# Fitting a minibinder to a helix-hairpin-helix protein

A helical surface that mixes hydrocarbon with charge poses a double problem: a binder must cover the nonpolar side chains while leaving the charged ones either a partner or access to water. The target here, a helix-hairpin-helix domain-containing protein from Geobacteraceae, presents such a surface to a 64-residue minibinder. All structures and binding effects below come from computation, and none is an experimental finding.

Target sequence: MSNTLKELQQIKGIGEILAMRLCEAGIDSFAAITKAGESGLKAIKGINPRAIQSILAQAGALAKNAAADKSERVALIKERSLALRTAIQNIAESARQRLAEQLQGKPGQKLALTLVRLVDTLDKVEGVAHKRLKRAGKALTKAERRLEVLTDAGHKDLRKGLKKARKSLRRALA

Starting binder: MKELKEIIKYLKRLGGPFAEDLFISLIKSAKSSEEKKYITRGFEEVFGDNEELKKKFEEALKEN

A model of the two together, with the target as the first chain:
Amino acid sequence: MSNTLKELQQIKGIGEILAMRLCEAGIDSFAAITKAGESGLKAIKGINPRAIQSILAQAGALAKNAAADKSERVALIKERSLALRTAIQNIAESARQRLAEQLQGKPGQKLALTLVRLVDTLDKVEGVAHKRLKRAGKALTKAERRLEVLTDAGHKDLRKGLKKARKSLRRALA
Amino acid sequence: MKELKEIIKYLKRLGGPFAEDLFISLIKSAKSSEEKKYITRGFEEVFGDNEELKKKFEEALKEN
Repeated sequence: MSNTLKELQQIKGIGEILAMRLCEAGIDSFAAITKAGESGLKAIKGINPRAIQSILAQAGALAKNAAADKSERVALIKERSLALRTAIQNIAESARQRLAEQLQGKPGQKLALTLVRLVDTLDKVEGVAHKRLKRAGKALTKAERRLEVLTDAGHKDLRKGLKKARKSLRRALA
Repeated sequence: MKELKEIIKYLKRLGGPFAEDLFISLIKSAKSSEEKKYITRGFEEVFGDNEELKKKFEEALKEN
């Protein structure tokens, strides 16, 4: 897909050929154009030196807008992560009340360890969301679906389901 | 001992009724003085101001 080429062409002064040359040089985003600066752009075959400052100004504005969009999407991931932590806590409290006798001693400690590892993995997914927004979103969706059915689960199904939810989350970290 | 440290680290963050019950369960099943000390320090860090829970924890420790 040439979506990157299309995006770079939003900048007045960057046509299809120049966009390809920028991508070949590793300058494949508005932020990368800003980082490359005047000297980096001067090195690109066919670039109009008189347009460089305009290109940098446009790239800067577009990068700022994209960063704001990304920031909003990361914030939404954090909201979903918080809701999932609450769901995990509700599952744990339901299990505490429903399965009290079965969870005495080691079985309860094993459940606690599973819950701890699940929440730790969720924290890590939240921490990489700014780098892996699409992966984090997909992982959260799968984990949410796996957790929905666990509020009334018996002990073995509960532990299995929590482990599967964690496995789903870990895919964002691969 | 590694799993115990992992659980305690999380319980310090979590708090609440599940953490309360789990600290009681952990101290009842602790096998060594080192484990007992680690669990007790974690408990005091999270619930040190809760006198009712402290009595419950101390009773569980004596039963071990």

On the target, nonpolar A92, A112, L113, L115, V116 and V119 lie among polar Q89 and Q109 and charged R85, R96, R117, D120 and D123. The binder meets them with its first two helices. Each variant is made from, and compared with, the parent sequence, meaning the best design so far.

## Where the two binder helices meet the target

What does I7L/R13H/P17A do to the starting binder?

Prediction: Computed binding goes up sharply, and this variant becomes the parent sequence. In helix 1, I7 touches only target L113, whereas L7 also reaches A112 and V116. H13 gives up the arginine's salt bridge to target D123, but avoids its like-charge encounter with R85 and makes a backbone hydrogen bond with Q89. In helix 2, A17 rests against target R96, as proline does. Binder L14 also gains contact with target L115. This variant alone cannot apportion the credit.

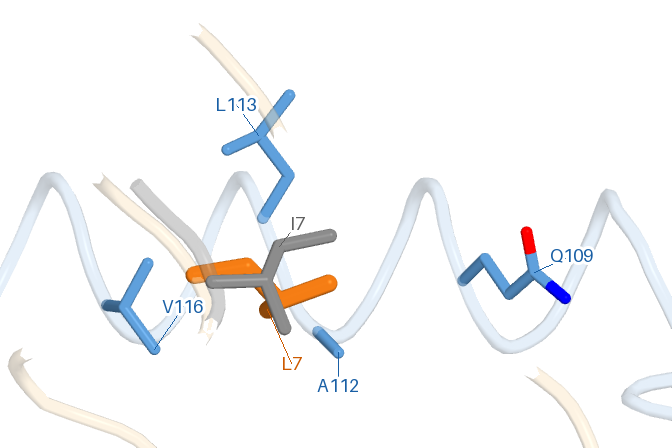
I7L near target Q109, A112, L113 and V116, with the old side chain gray, the new one orange and target residues blue. Throughout, dashed lines are the polar contacts of just the one model drawn; some don't hold up in repeat predictions, and the text doesn't count them.

What happens when L7I alone restores the original isoleucine?

Prediction: Predicted affinity falls, so L7 stays. Isoleucine keeps the contact with target L113 but loses A112 and V116. The two side chains are isomers, which suggests that shape matters: leucine branches farther from the backbone and seems to spread better over this patch.

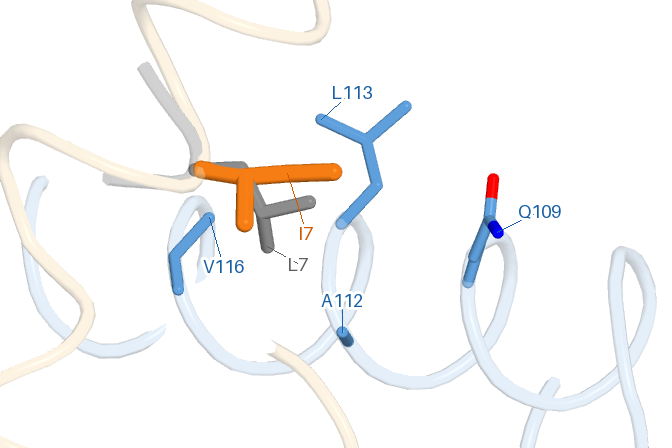
L7I beside target Q109, A112, L113 and V116.

How does E6D, a shorter acid in helix 1, fare?

Prediction: It is a far poorer predicted binder. E6 forms a salt bridge with target R117, while the D6 variant has no reliable placement on the target. Aspartate keeps the charge but is one methylene shorter, so reach may be what it lacks.

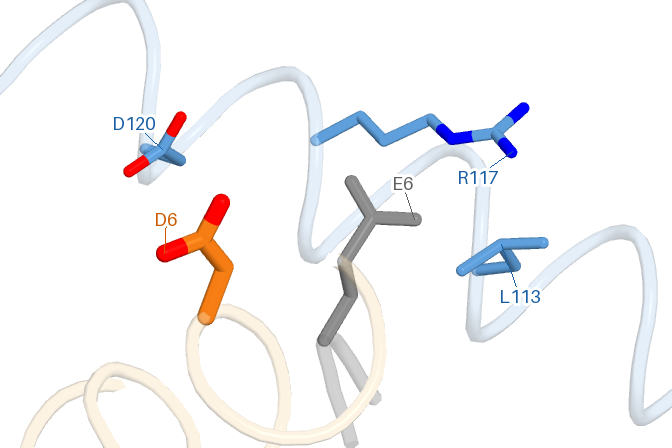
E6D with target L113, R117 and D120.

What follows from exchanging three leucines for other nonpolar residues in L14I/L22F/L26F?

Prediction: Computed binding drops steeply. In the parent sequence, L14 of helix 1 lies against target L115 and V116, while in helix 2, L22 meets Q109 and A112, and L26 meets Q109. The variant's binding geometry is uncertain. Altered branching or aromatic bulk could spoil the fit, but their effects are not separated here.

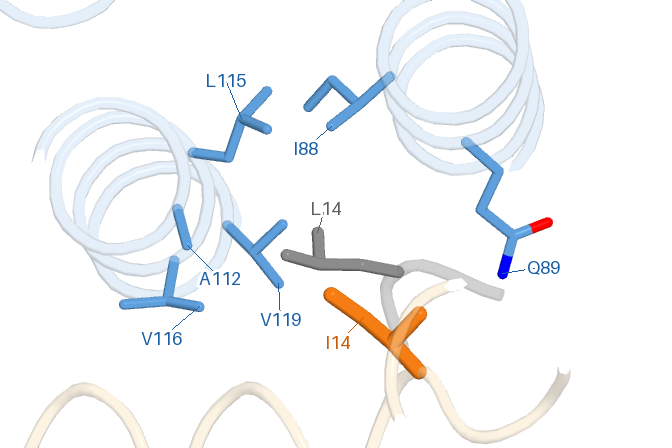
L14I, with the variant laid onto the earlier design's pose, among target I88, Q89, A112, L115, V116 and V119.

Does E3D/E6F/L26R change the picture?

Prediction: It is predicted to weaken binding greatly. E3 and E6 of helix 1 both pair with target R117 in the parent sequence, and E3 also touches L113. The variant shortens one acid, removes the other and puts a positive charge where L26 meets target Q109. No dependable complex emerges, and any of these changes could contribute.

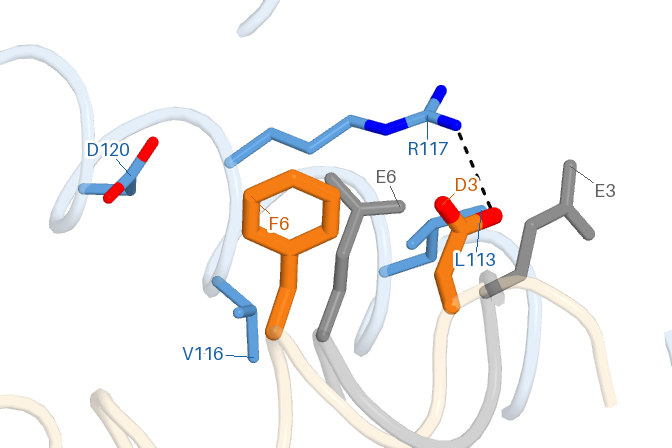
E6F and E3D near target L113, V116, R117 and D120.

## Helix 2, facing target R96 and Q109

What is the effect of enlarging an alanine with A17L?

Prediction: Predicted affinity falls a long way. A17 sits against target R96, and with leucine there the binder cannot be placed with confidence. Alanine and the original proline are both compact, so space beside the arginine may be limited.

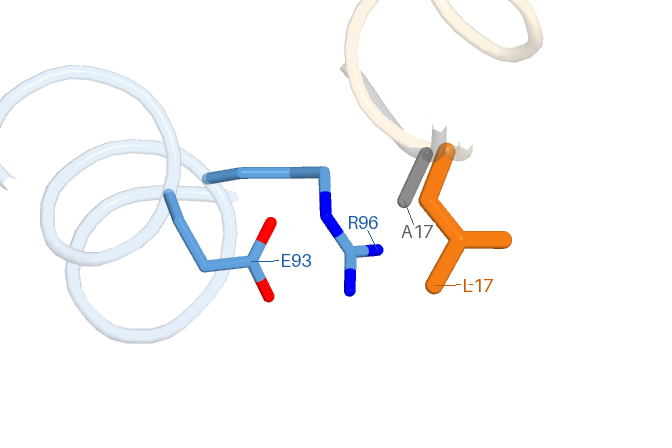
A17L, with the variant laid onto the earlier design's pose, beside target E93 and R96.

And what of introducing an amide with L22Q?

Prediction: This variant scores below the parent sequence. L22 leans on target Q109 and A112. Q22 still touches A112 and hydrogen-bonds to the backbone of Q109, while binder A17 gains a backbone hydrogen bond with target R96. A polar group must shed water to enter an interface, and the new bonds may not repay that cost.

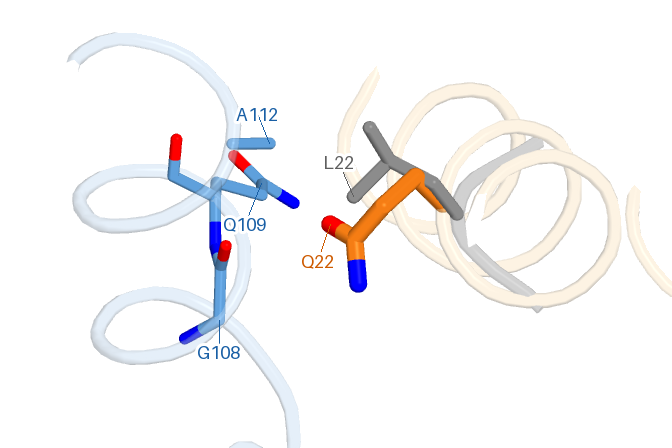
L22Q with target G108, Q109 and A112.

## Helix 1, facing target L113 and R117

How does the charge reversal E6K play out?

Prediction: Computed binding goes down sharply. The acid that pairs with target R117 becomes a base, and the model finds no convincing arrangement. Repulsion between lysine and arginine plausibly adds to the loss of the salt bridge.

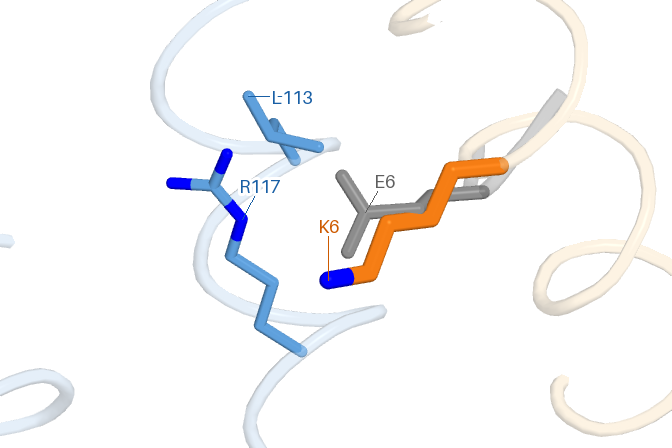
E6K beside target L113 and R117.

What if that position is small and neutral, as in E6A?

Prediction: The result is a much poorer predicted binder. Alanine cannot pair with target R117, and the binder's placement is again unresolved. Since alanine brings no repulsion, the simplest reading of E6D, E6K and E6A together is that this position needs both negative charge and glutamate's length.

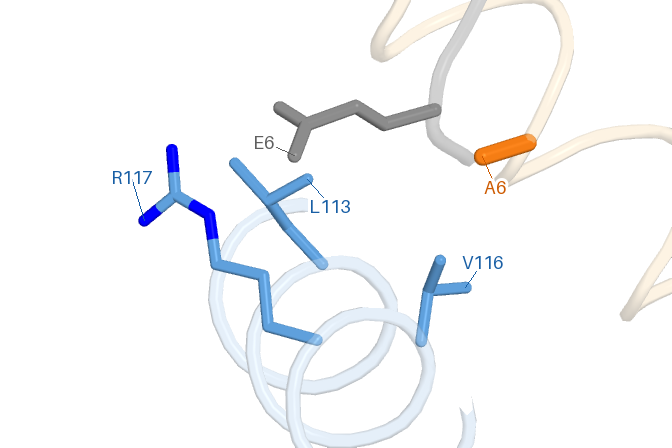
E6A near target L113, V116 and R117.

What does L7K do at the neighboring position?

Prediction: Predicted affinity drops heavily. L7 covers target A112, L113 and V116, none of which has a side chain able to compensate a charge. The lysine variant yields no trustworthy bound structure, consistent with the cost of burying an ammonium group.

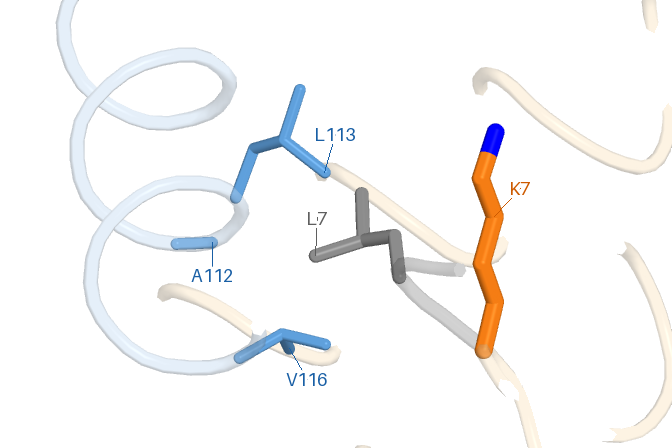
L7K with target A112, L113 and V116.

## In and around the nonpolar center

How does L14Y, an aromatic substitution in helix 1, compare?

Prediction: It scores far below the parent sequence. L14 contacts target L115 and V116, whereas Y14 meets V119 instead. Binder Y10 loses its own contact with V119, and H13 loses its backbone hydrogen bond with target Q89. The larger side chain appears to unsettle its neighbors.

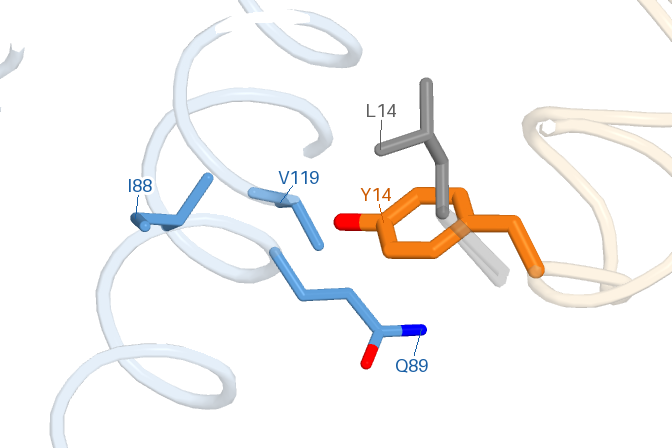
L14Y, with the old binder laid onto the new pose, near target I88, Q89 and V119.

What comes of Y10H/F18L/L22K, which spans both helices?

Prediction: It is predicted to weaken binding severely. Y10 lies across target V116, V119 and D120, hydrogen-bonding to D120 and D123, and F18 covers target A92, R96, A112 and L115. The variant shrinks both residues and adds a charge where L22 meets target A112. With its position on the target uncertain, and all three changed together, no single cause stands out.

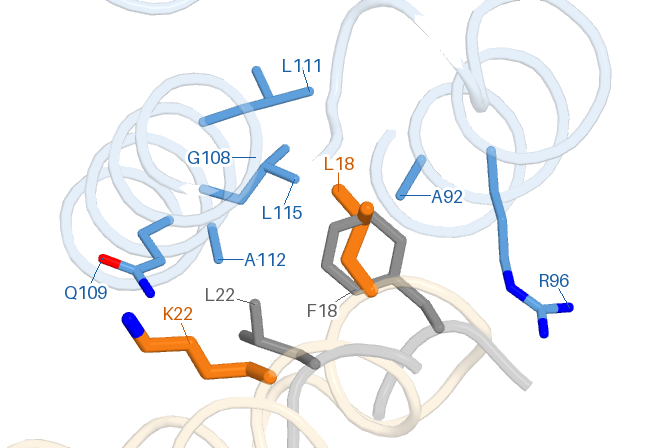
F18L and L22K among target A92, R96, G108, Q109, L111, A112 and L115.

Does moving a methyl branch in helix 1, with L11I, matter?

Prediction: Predicted affinity rises, and I11 joins the parent sequence. Both leucine and isoleucine only graze target V116, so direct contact does not explain the gain. Binder L14 now also reaches target A112, which hints at an indirect adjustment in packing.

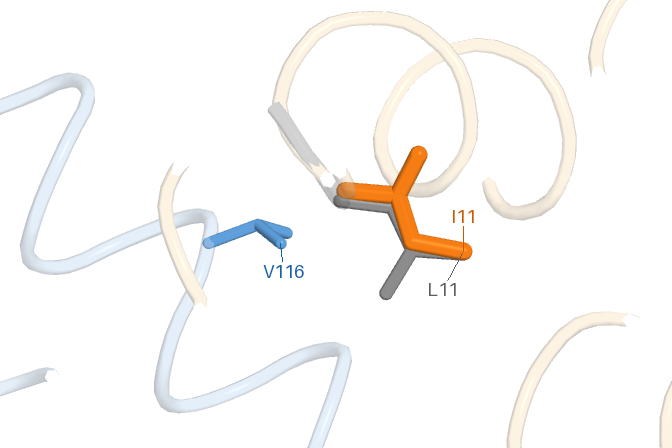
L11I beside target V116.

Where does Y10H/H13Y/L22A leave the design?

Prediction: Computed binding falls markedly. H10 keeps the hydrogen bond to target D120 and touches D123, but loses V116. Y13 meets target Q89 and V119 much as histidine does, while A22 leaves Q109 and only brushes A112 and V116. The whole binder shifts: E3 and E6 come off target L113, and E6 trades its salt bridge with R117 for a spot near the like-charged D120. The combined changes thus seem to disturb contacts well beyond their own positions.

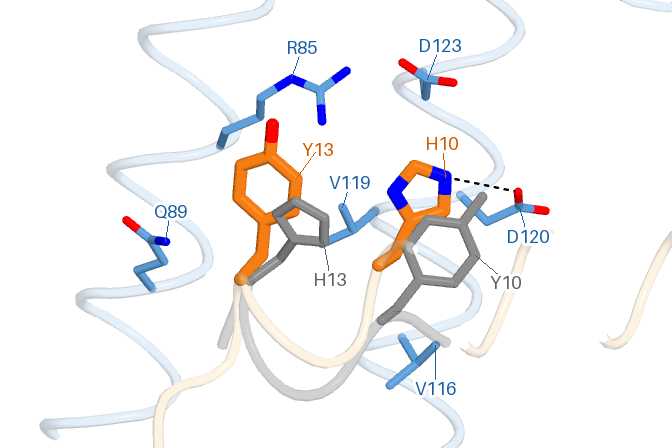
Y10H and H13Y with target R85, Q89, V116, V119, D120 and D123.

What about L14F, a ring without tyrosine's hydroxyl?

Prediction: This is a far poorer predicted binder. F14 retains leucine's contacts with target A112, L115 and V116 and adds I88, Q89 and V119, so lost contacts cannot account for the result. Crowding is one possibility, and it would fit L14Y too. Touching more of the target does not guarantee a better fit.

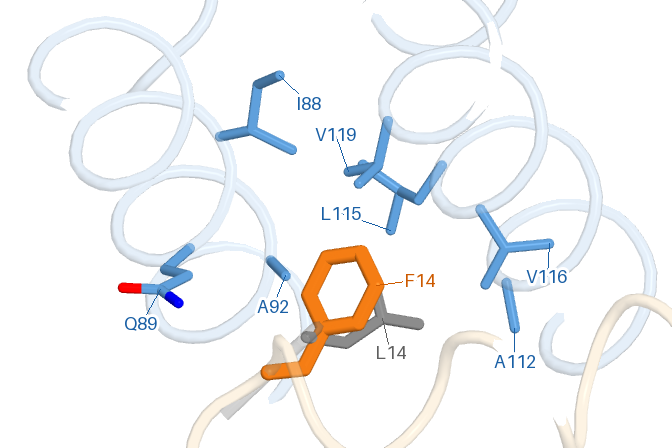
L14F among target I88, Q89, A92, A112, L115, V116 and V119.

How does the binder respond to E3G/L7Y/D21H?

Prediction: Predicted affinity declines steeply. Glycine removes the side chain that touches target L113 and tends to loosen helices. Tyrosine adds bulk where L7 fits against target A112, L113 and V116, and histidine removes the helix 2 acid that pairs with target R96. Each is a plausible liability, but there is no well-defined complex to inspect.

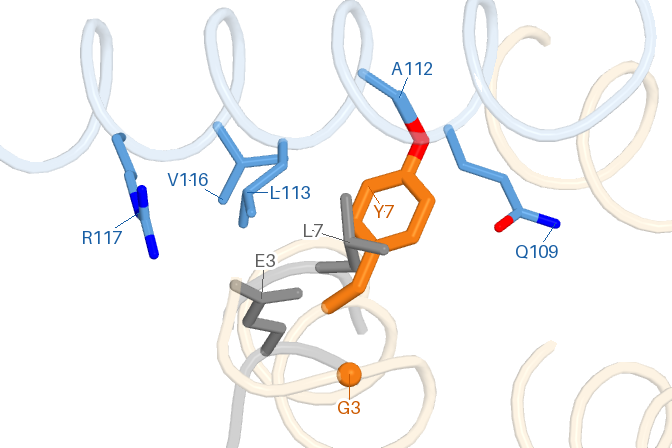
L7Y and E3G near target Q109, A112, L113, V116 and R117.

What does a flexible, unbranched side chain do in L14M?

Prediction: The variant scores far below the parent sequence. M14 contacts target Q89 and V119 in place of A112, L115 and V116. Binder K9 gains a salt bridge with target D120 and Y10 reaches L115, but Y10 loses its hydrogen bond and packing with D120, and L7 loses V116. Alongside the aromatic variants, this suggests that position 14 depends on leucine's particular shape.

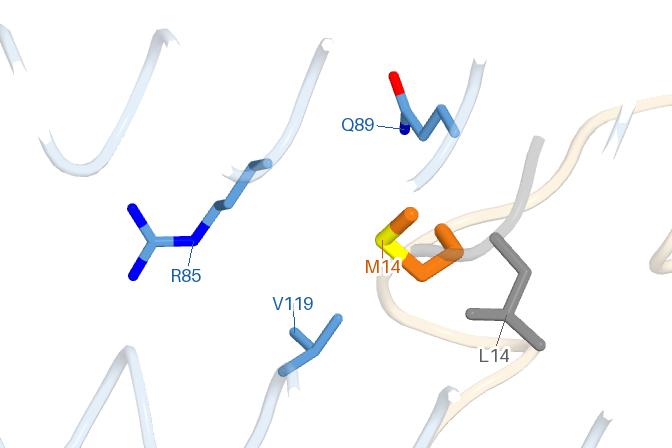
L14M, with the old binder laid onto the new pose, beside target R85, Q89 and V119.

## Along helix 2

What does L26F do on its own?

Prediction: Computed binding goes down by a wide margin. L26 rests on target Q109, and the phenylalanine variant has no clear docking arrangement, perhaps because the rigid ring fits poorly there. This substitution could be enough to explain the L14I/L22F/L26F result, although that does not show the other two to be harmless.

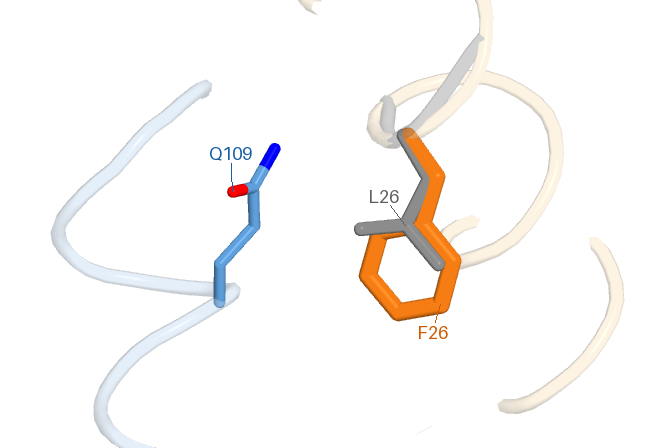
L26F, with the variant laid onto the earlier design's pose, next to target Q109.

What happens when G16S gives a glycine position a small polar side chain?

Prediction: It is predicted to strengthen binding, and S16 is carried forward. Neither residue makes a lasting contact with the target, so the interface offers no direct explanation. Serine is less flexible than glycine and may help hold helix 2 in shape.

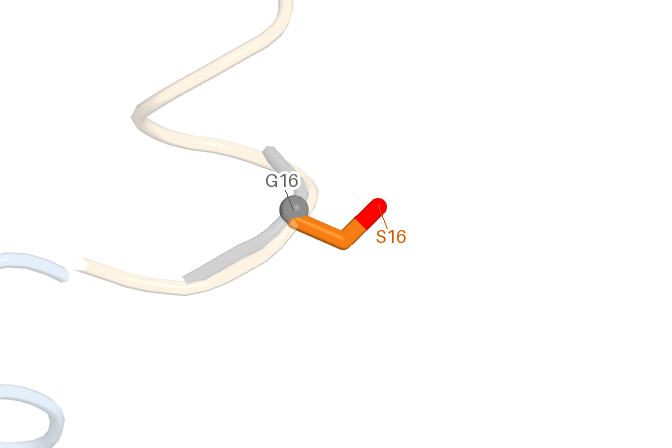
G16S, with no target residue close enough to be drawn.

## The interface as a whole

The best design carries I7L/L11I/R13H/G16S/P17A. Its predicted affinity is far above that of the starting binder, and its interface is modelled with confidence.

Final binder: MKELKELIKYIKHLGSAFAEDLFISLIKSAKSSEEKKYITRGFEEVFGDNEELKKKFEEALKEN

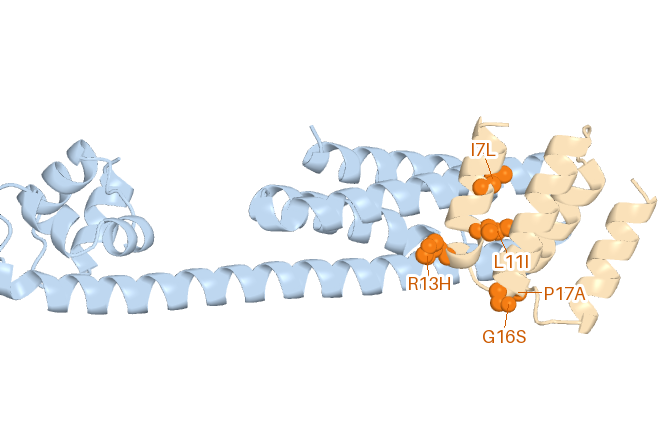
The final complex, with the target pale blue, the binder pale orange and side chains that differ from the start as orange spheres.

The predictions favor a closely fitted nonpolar center, with leucines at binder positions 7 and 14 covering target A112, L113, L115 and V116. Y10 and F18 extend this surface, and H13 meets target Q89 and V119, though none of these three is tested alone. In helix 2, leucines at 22 and 26 are favored against target Q109, where S25 and S29 add hydrogen bonds, and position 17 appears to need a compact residue.

Around that center, the predictions favor acids facing the target's arginines: specifically glutamate at position 6 for R117 and, with less direct support, D21 for R96. I11 and S16 help despite little or no target contact. The changes they disfavor are shortening, removing or reversing the acid at 6, isoleucine or lysine at 7, aromatics or methionine at 14, glutamine at 22, and extra bulk at 17 or 26.